# Nanobody substitutions against a helix-turn-helix domain

The target is a helix-turn-helix domain from Pseudomonadota.

Target sequence: MNTIQASKLFESLSSPIRLAIFQQLTAAGSTGMIAGDLAKQLNLAPNNVSFHLKSLLHSGLVRVVQEGRHMRYFAELDLMMALTHFLTQNCCSQTGESCQ

Starting nanobody, numbered sequentially along the chain: QVQLQESGGGLVQPGGSLTLSCAASGYTFEDYAMGWFRQAPGKENEGVAAIYPGTGYETYADSVKGRFTISRDNAKDTVYLRMNSLKPEDTAIYYCASQLGGGLRRSGYRYWGQGTQVTVSS

The two are predicted to dock like this:
Amino acid sequence: MNTIQASKLFESLSSPIRLAIFQQLTAAGSTGMIAGDLAKQLNLAPNNVSFHLKSLLHSGLVRVVQEGRHMRYFAELDLMMALTHFLTQNCCSQTGESCQ
Amino acid sequence: QVQLQESGGGLVQPGGSLTLSCAASGYTFEDYAMGWFRQAPGKENEGVAAIYPGTGYETYADSVKGRFTISRDNAKDTVYLRMNSLKPEDTAIYYCASQLGGGLRRSGYRYWGQGTQVTVSS
């Protein structure tokens, strides 16, 4: 991961609403959530949640699977872990200390 | 109508190289993650490589890391898989796929190509 890629991911997460949606999806884990449940959990209008989900899908931080009549959303944790690794990859390399 | 069309498969000797292409049409290519999957005889379909929309971040299966490179050309609506240091265990039908979002998990991939055969044999 390079600086340009990481910057684009941070831009996608820079909204308090998108960050909250992402955190709900990480907490849901492999179960995921439908947009209606996200809207209820966050006390947001469904159109507002759908607008923000489109941005998260475009960045790749969220993926979606069609489940009958519903779309089920999941956090893309592999990409988030890659961003976390990018941020911490050199923080302790010169001293040999663990970054906790 | 969305179409994904693979090309570039064939017979190659162990240690050889091959480049697969996948031409996409009928949708906004740059908004989708693109992935390569493969299915060997008697085995399940597995993710090989994926390239995310927006960022262009690449992810690889451990078995191909360092040997395979995925890339995309949004101007040509095409994704590529450059395969180097090919081994007999790389023999499979290779599928191009696309989804909203990203990663190597096949469950989210909505659109699939018909596949192209890669055979690594002396």

All structures and binding outcomes here are computed rather than measured.

## Candidate 1: G108W

Gly108, in the binder's CDR3 loop, only grazes target Val64 and Val65. With tryptophan there, the prediction is essentially unchanged, and the starting design remains the current lead. The indole rests against target Arg63, apparently to little benefit.

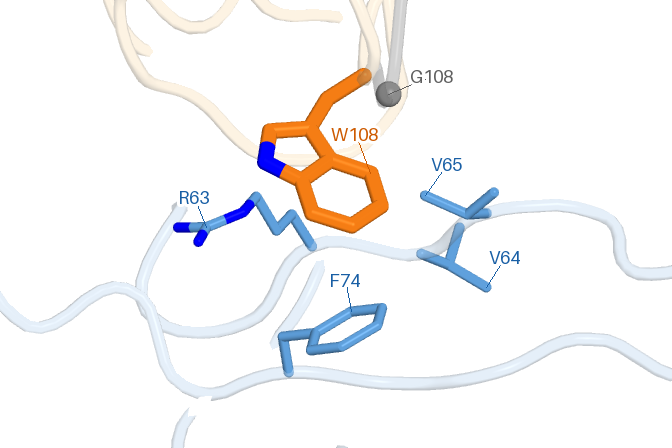
G108W near target Arg63, Val64 and Val65, with the old side chain gray, the new one orange and target residues blue. The close-ups each come from a single predicted structure, whose polar contacts are dashed; the text goes by what most predictions agree on, which may be fewer bonds.

## Candidate 2: G103Y+R105S

In CDR3, Gly103 brushes target Glu76, while Arg105 sits near the similarly charged target Arg63. The pair underperforms in silico. No reliable bound arrangement emerges, so any relief of repulsion cannot be separated from the effect of replacing glycine.

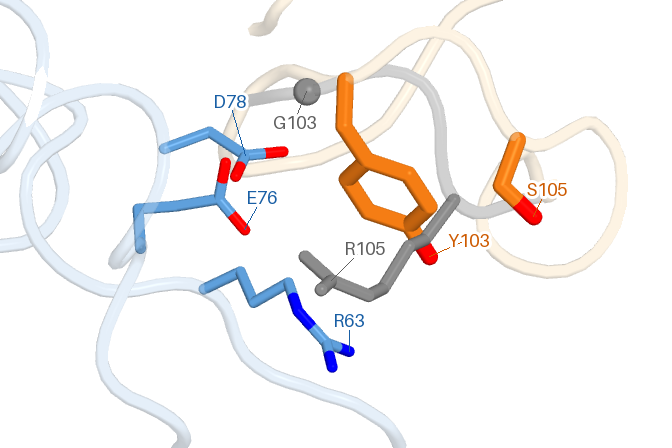
G103Y+R105S beside target Arg63, Glu76 and Asp78.

## Candidate 3: G103K

Binder Gly103, at the edge of target Glu76, now changes alone. Lysine is computed to be unfavorable. The binder has no dependable placement, and the loop may need glycine's small size or flexibility more than a complementary charge.

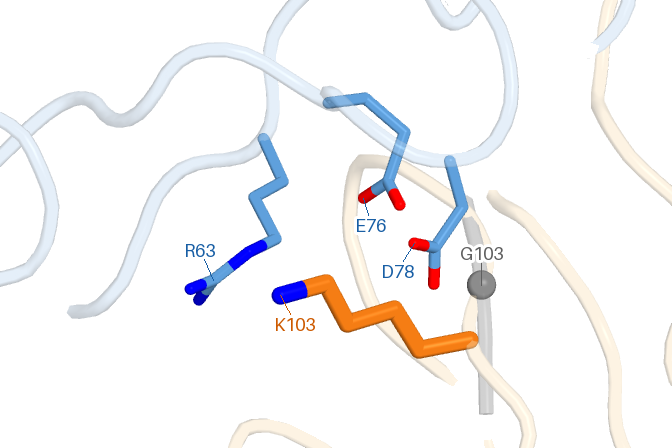
G103K with target Arg63, Glu76 and Asp78.

## Candidate 4: G54T

Gly54 in CDR2 hydrogen-bonds through its backbone to target Lys8. With threonine, the modelled interaction gets stronger, and this candidate becomes the current lead. Thr54 keeps that bond and adds one to the backbone of target His58. Its short hydroxyl-bearing side chain probably suits a backbone partner so close at hand.

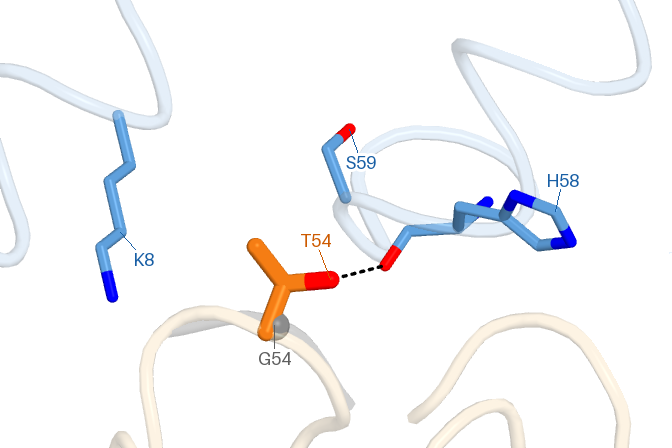
G54T among target Lys8, His58 and Ser59.

## Candidate 5: L100Y

Leu100 in CDR3 lightly contacts target Leu57, Arg63 and Val64. Tyrosine comes out behind in the prediction. Its ring lies against target Val64 and Met71, contacts that do not explain the setback.

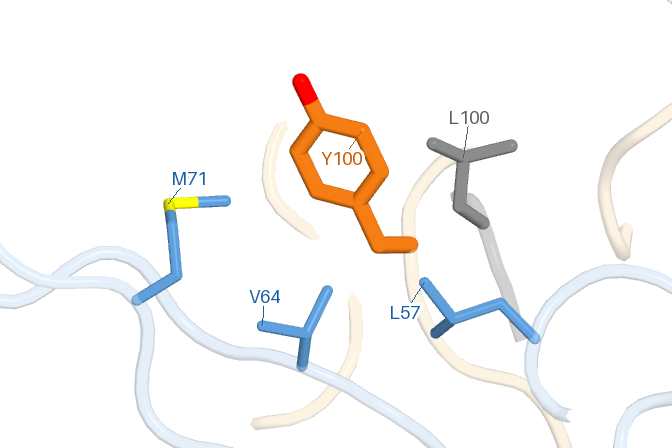
L100Y near target Leu57, Val64 and Met71.

## Candidate 6: T55M+Q99Y+G102R

Thr55 in CDR2 nestles against target Gln5, Lys8 and Leu9. In CDR3, Gln99 skims target Arg63, and Gly102 skims target Gly60, Val62, Arg63 and Glu76. The modelled interface deteriorates sharply, leaving no credible binding geometry. Every replacement is larger, so crowding is plausible, but none can be singled out.

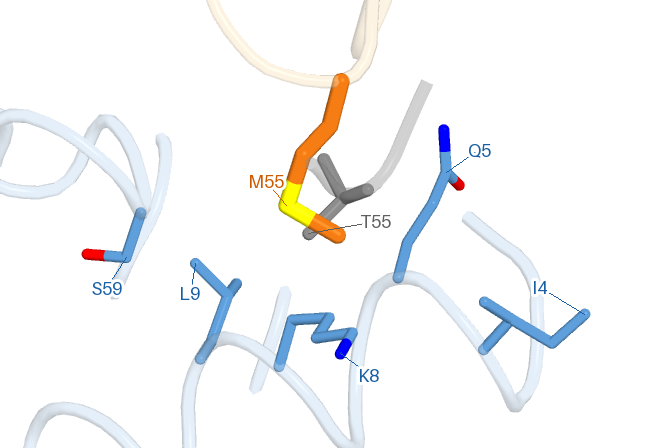
T55M with target Gln5, Lys8 and Leu9.

## Candidate 7: Y52L+Y57I+G102Y

In CDR2, Tyr52 leans on target Gly60, Glu76 and Leu79, and Tyr57 covers target Met1, Gln5, Leu79 and Ala82. Binder Gly102 makes faint contacts around target Arg63. The combination underperforms badly in silico, and its position on the target is uncertain. Lost aromatic surface, added bulk at 102, or both could be responsible.

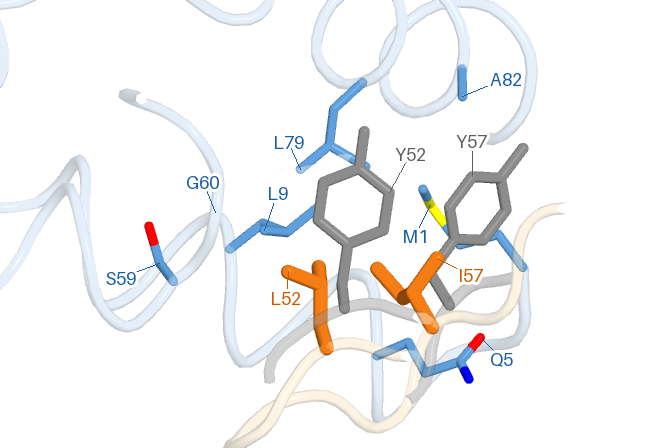
Y52L+Y57I near target Met1, Gln5, Gly60, Leu79 and Ala82.

## Candidate 8: Y52W

Binder Tyr52, lying against target Gly60, Glu76 and Leu79, takes a larger ring. The modelled interaction gets weaker. Trp52 retains those neighbors and hydrogen-bonds to the Gly60 backbone, while binder Ser107 settles against target Val65. These gains leave the result unexplained.

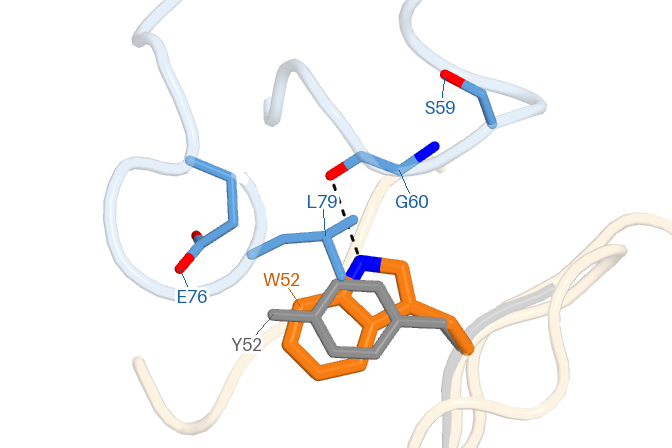
Y52W beside target Gly60, Glu76 and Leu79.

## Candidate 9: G56H+R105W

Gly56 in CDR2 scarcely reaches target Gln5, and binder Arg105 lies near the positive charge of target Arg63. The candidate comes out about level in the prediction and is not kept. His56 stays peripheral, Trp105 meets Arg63, and binder Asp31 gains a hydrogen bond to target His58. Removing the like-charge pairing brings no evident net benefit here.

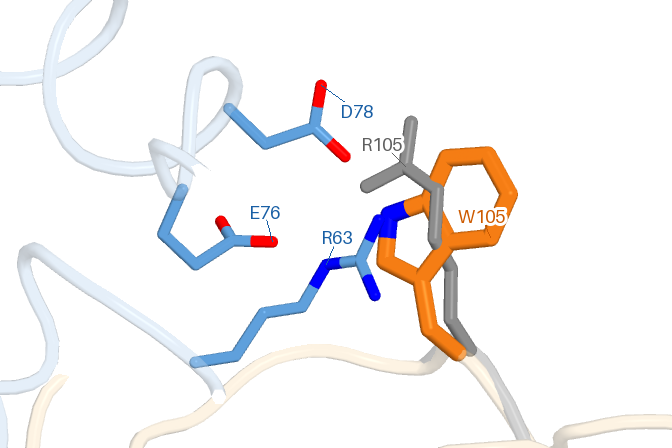
R105W with target Arg63, Glu76 and Asp78.

## Candidate 10: G101N

Gly101 in CDR3 passes close to target Leu57, Gly60, Val62 and Arg63 with little contact. Asparagine is computed to be strongly unfavorable, and no trustworthy complex results. The site probably lacks room for a side chain or requires a backbone shape that glycine adopts most easily.

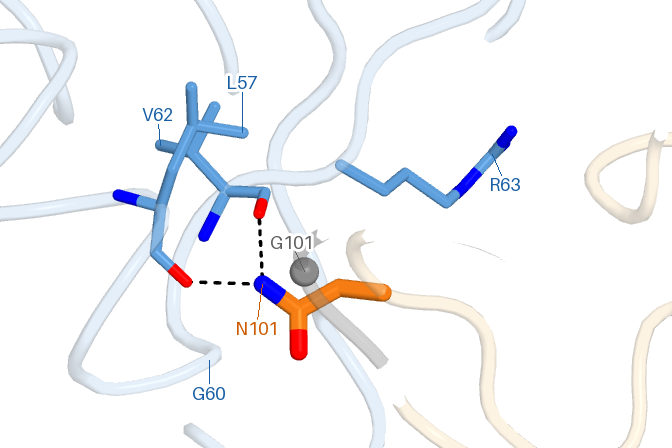
G101N among target Leu57, Gly60, Val62 and Arg63.

## Candidate 11: T54G+L104Y

Binder Thr54 hydrogen-bonds to target Lys8 and His58, whereas Leu104 in CDR3 has no persistent partner. The modelled interface deteriorates. Gly54 makes a backbone-to-backbone bond with His58 but loses the Lys8 bond, and Tyr104 remains unengaged. Binder Asp31, Pro53 and Leu100 gain contacts with target His58, Gly60 and Val64, respectively. Losing threonine is the likely cost, given candidate 4.

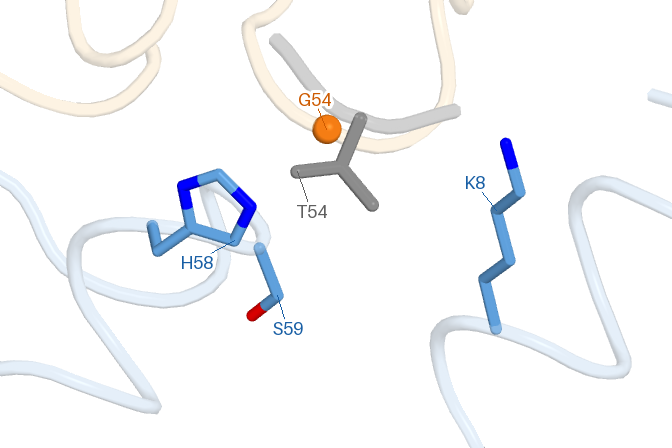
T54G near target Lys8, His58 and Ser59.

## Candidate 12: G103K

Lysine again replaces binder Gly103, which grazes target Glu76, this time with Thr54 present. The candidate falls far behind in the prediction. Once more there is no reliable bound structure, reinforcing the inference that this position needs glycine.

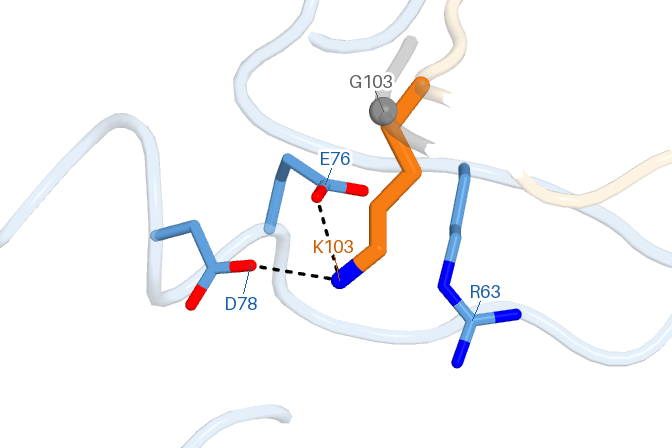
G103K beside target Arg63, Glu76 and Asp78.

## Candidate 13: T54G+S107G+R110A

Binder Thr54 bonds to target Lys8 and His58. In CDR3, Ser107 brushes target Arg63 and Val65, and Arg110 has no lasting contact. Trimming all three underperforms in silico. Gly54 now only skims its former partners, while Gly107 and Ala110 have no consistent ones. The missing hydrogen bonds offer a likely reason, although the other substitutions may contribute.

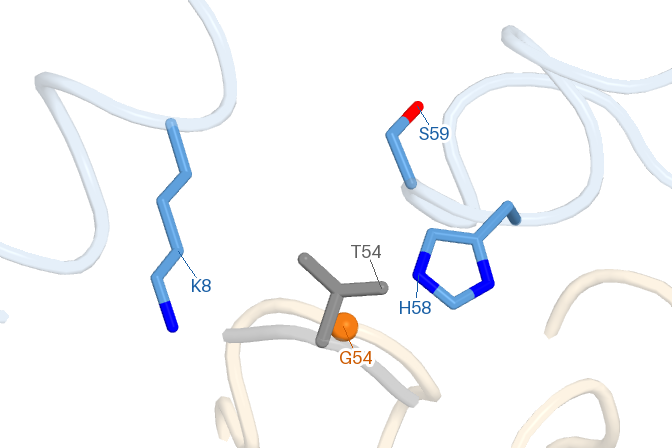
T54G with target Lys8, His58 and Ser59.

## Candidate 14: P53Q+L100Y

Pro53 in CDR2 sits loosely by target Leu57, His58 and Ser59, as does binder Leu100 by target Leu57, Arg63 and Val64. The pair outperforms the current lead in silico and replaces it.

Gln53 hydrogen-bonds to the Leu57 backbone, Tyr100 again meets target Val64 and Met71, and binder Tyr52 loses its packing against target Gly60. Since L100Y alone is unfavorable in the same background, P53Q appears to make the difference, perhaps through its amide or by freeing the loop from proline's constraint. Whether it helps without Tyr100 is untested.

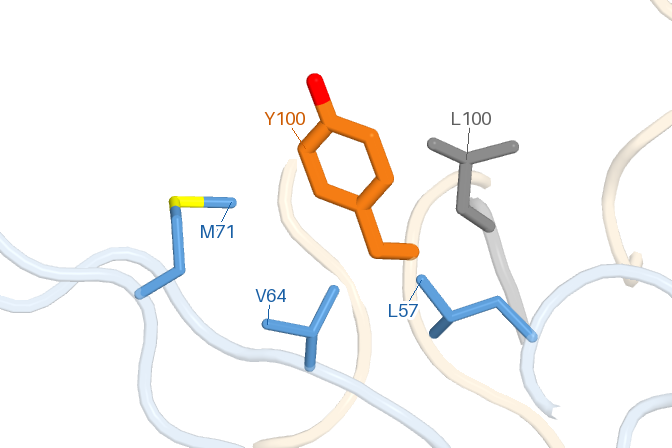
L100Y beside target Leu57, Val64 and Met71.

## Candidate 15: G102R

Binder Gly102 makes glancing contact with target Arg63 and Glu76. With arginine, the modelled interaction gets much weaker. The new side chain presses against both residues, bringing its positive charge close to Arg63. Repulsion may contribute, but intolerance of bulk would also fit the tyrosine in candidate 7.

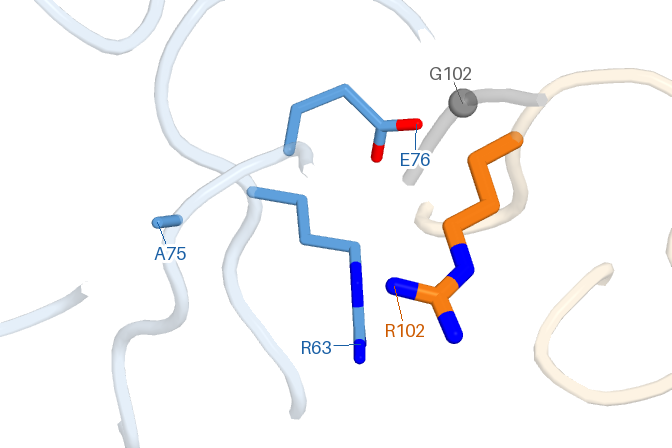
G102R near target Arg63, Ala75 and Glu76.

## Candidate 16: Y52W+Q99W+S107G

Binder Tyr52 now hydrogen-bonds to target Glu76 and rests against it and Leu79. Binder Gln99 has no stable contact, and Ser107 grazes target Arg63 and Val65. The modelled interface improves greatly, and all three substitutions are kept.

Trp52 spreads over target Glu76, Asp78 and Leu79. Trp99 lies against target Val64 and Met71 and hydrogen-bonds to the Val64 backbone, while Gly107 only brushes Val65. Binder Tyr100 trades target Met71 for Leu57, and binder Thr54 gains packing against target Lys8. Binder Tyr57 loses its packing against target Gln5, and binder Arg110 a hydrogen bond to target Gln66.

Trp99 is a plausible contributor, since an indole offers this target strand both nonpolar surface and a hydrogen-bond donor. No candidate isolates it, however, so the credit belongs to the combination.

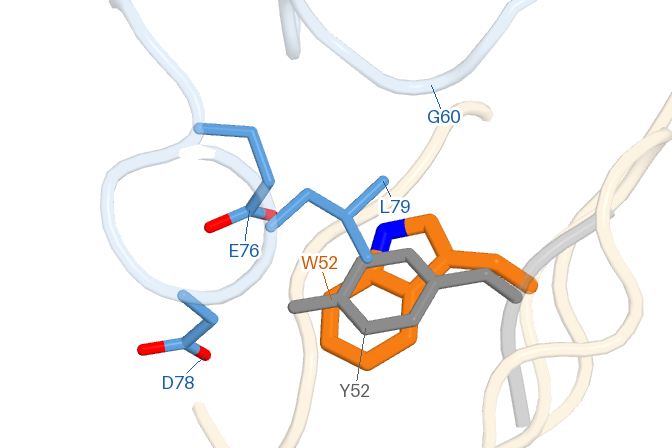
Y52W with target Glu76, Asp78 and Leu79.

## The final design: Y52W+P53Q+G54T+Q99W+L100Y+S107G

Candidate 16 is the best overall, far ahead of the starting nanobody in the prediction and with a confidently modelled interface.

Final sequence: QVQLQESGGGLVQPGGSLTLSCAASGYTFEDYAMGWFRQAPGKENEGVAAIWQTTGYETYADSVKGRFTISRDNAKDTVYLRMNSLKPEDTAIYYCASWYGGGLRRGGYRYWGQGTQVTVSS

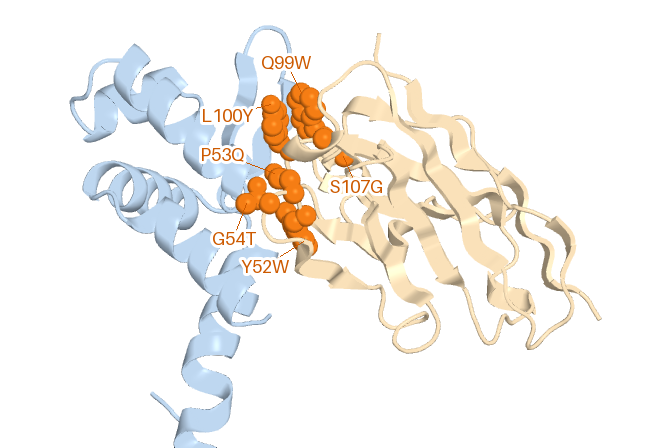
The final complex, with the target pale blue, the binder pale orange and side chains that differ from the start as orange spheres.

## What the predictions favor

In CDR2, the predictions favor polar side chains that reach the target's backbone: Gln53 for target Leu57 and Thr54 for target His58. Binder Thr54 and Thr55 also fit against the target helix bearing Gln5, Lys8 and Leu9. Aromatic rings flank them, with Trp52 over target Glu76, Asp78 and Leu79, and Tyr57 over target Met1, Leu79 and Ala82.

In CDR3, they favor aromatic Trp99 and Tyr100 on the nonpolar patch of target Leu57, Val64 and Met71, followed by glycines at 101 to 103. Binder Gly102 bonds through its backbone to target Glu76. Binder Arg105 is tolerated beside target Arg63 and, in the final model, forms salt bridges with target Glu76 and Asp78.

Context matters, because Trp52 and Tyr100 each come out behind when introduced alone. Above all, the predictions argue against returning binder Thr54 to glycine and against adding side chains at binder positions 101 to 103, however sparse their contacts look.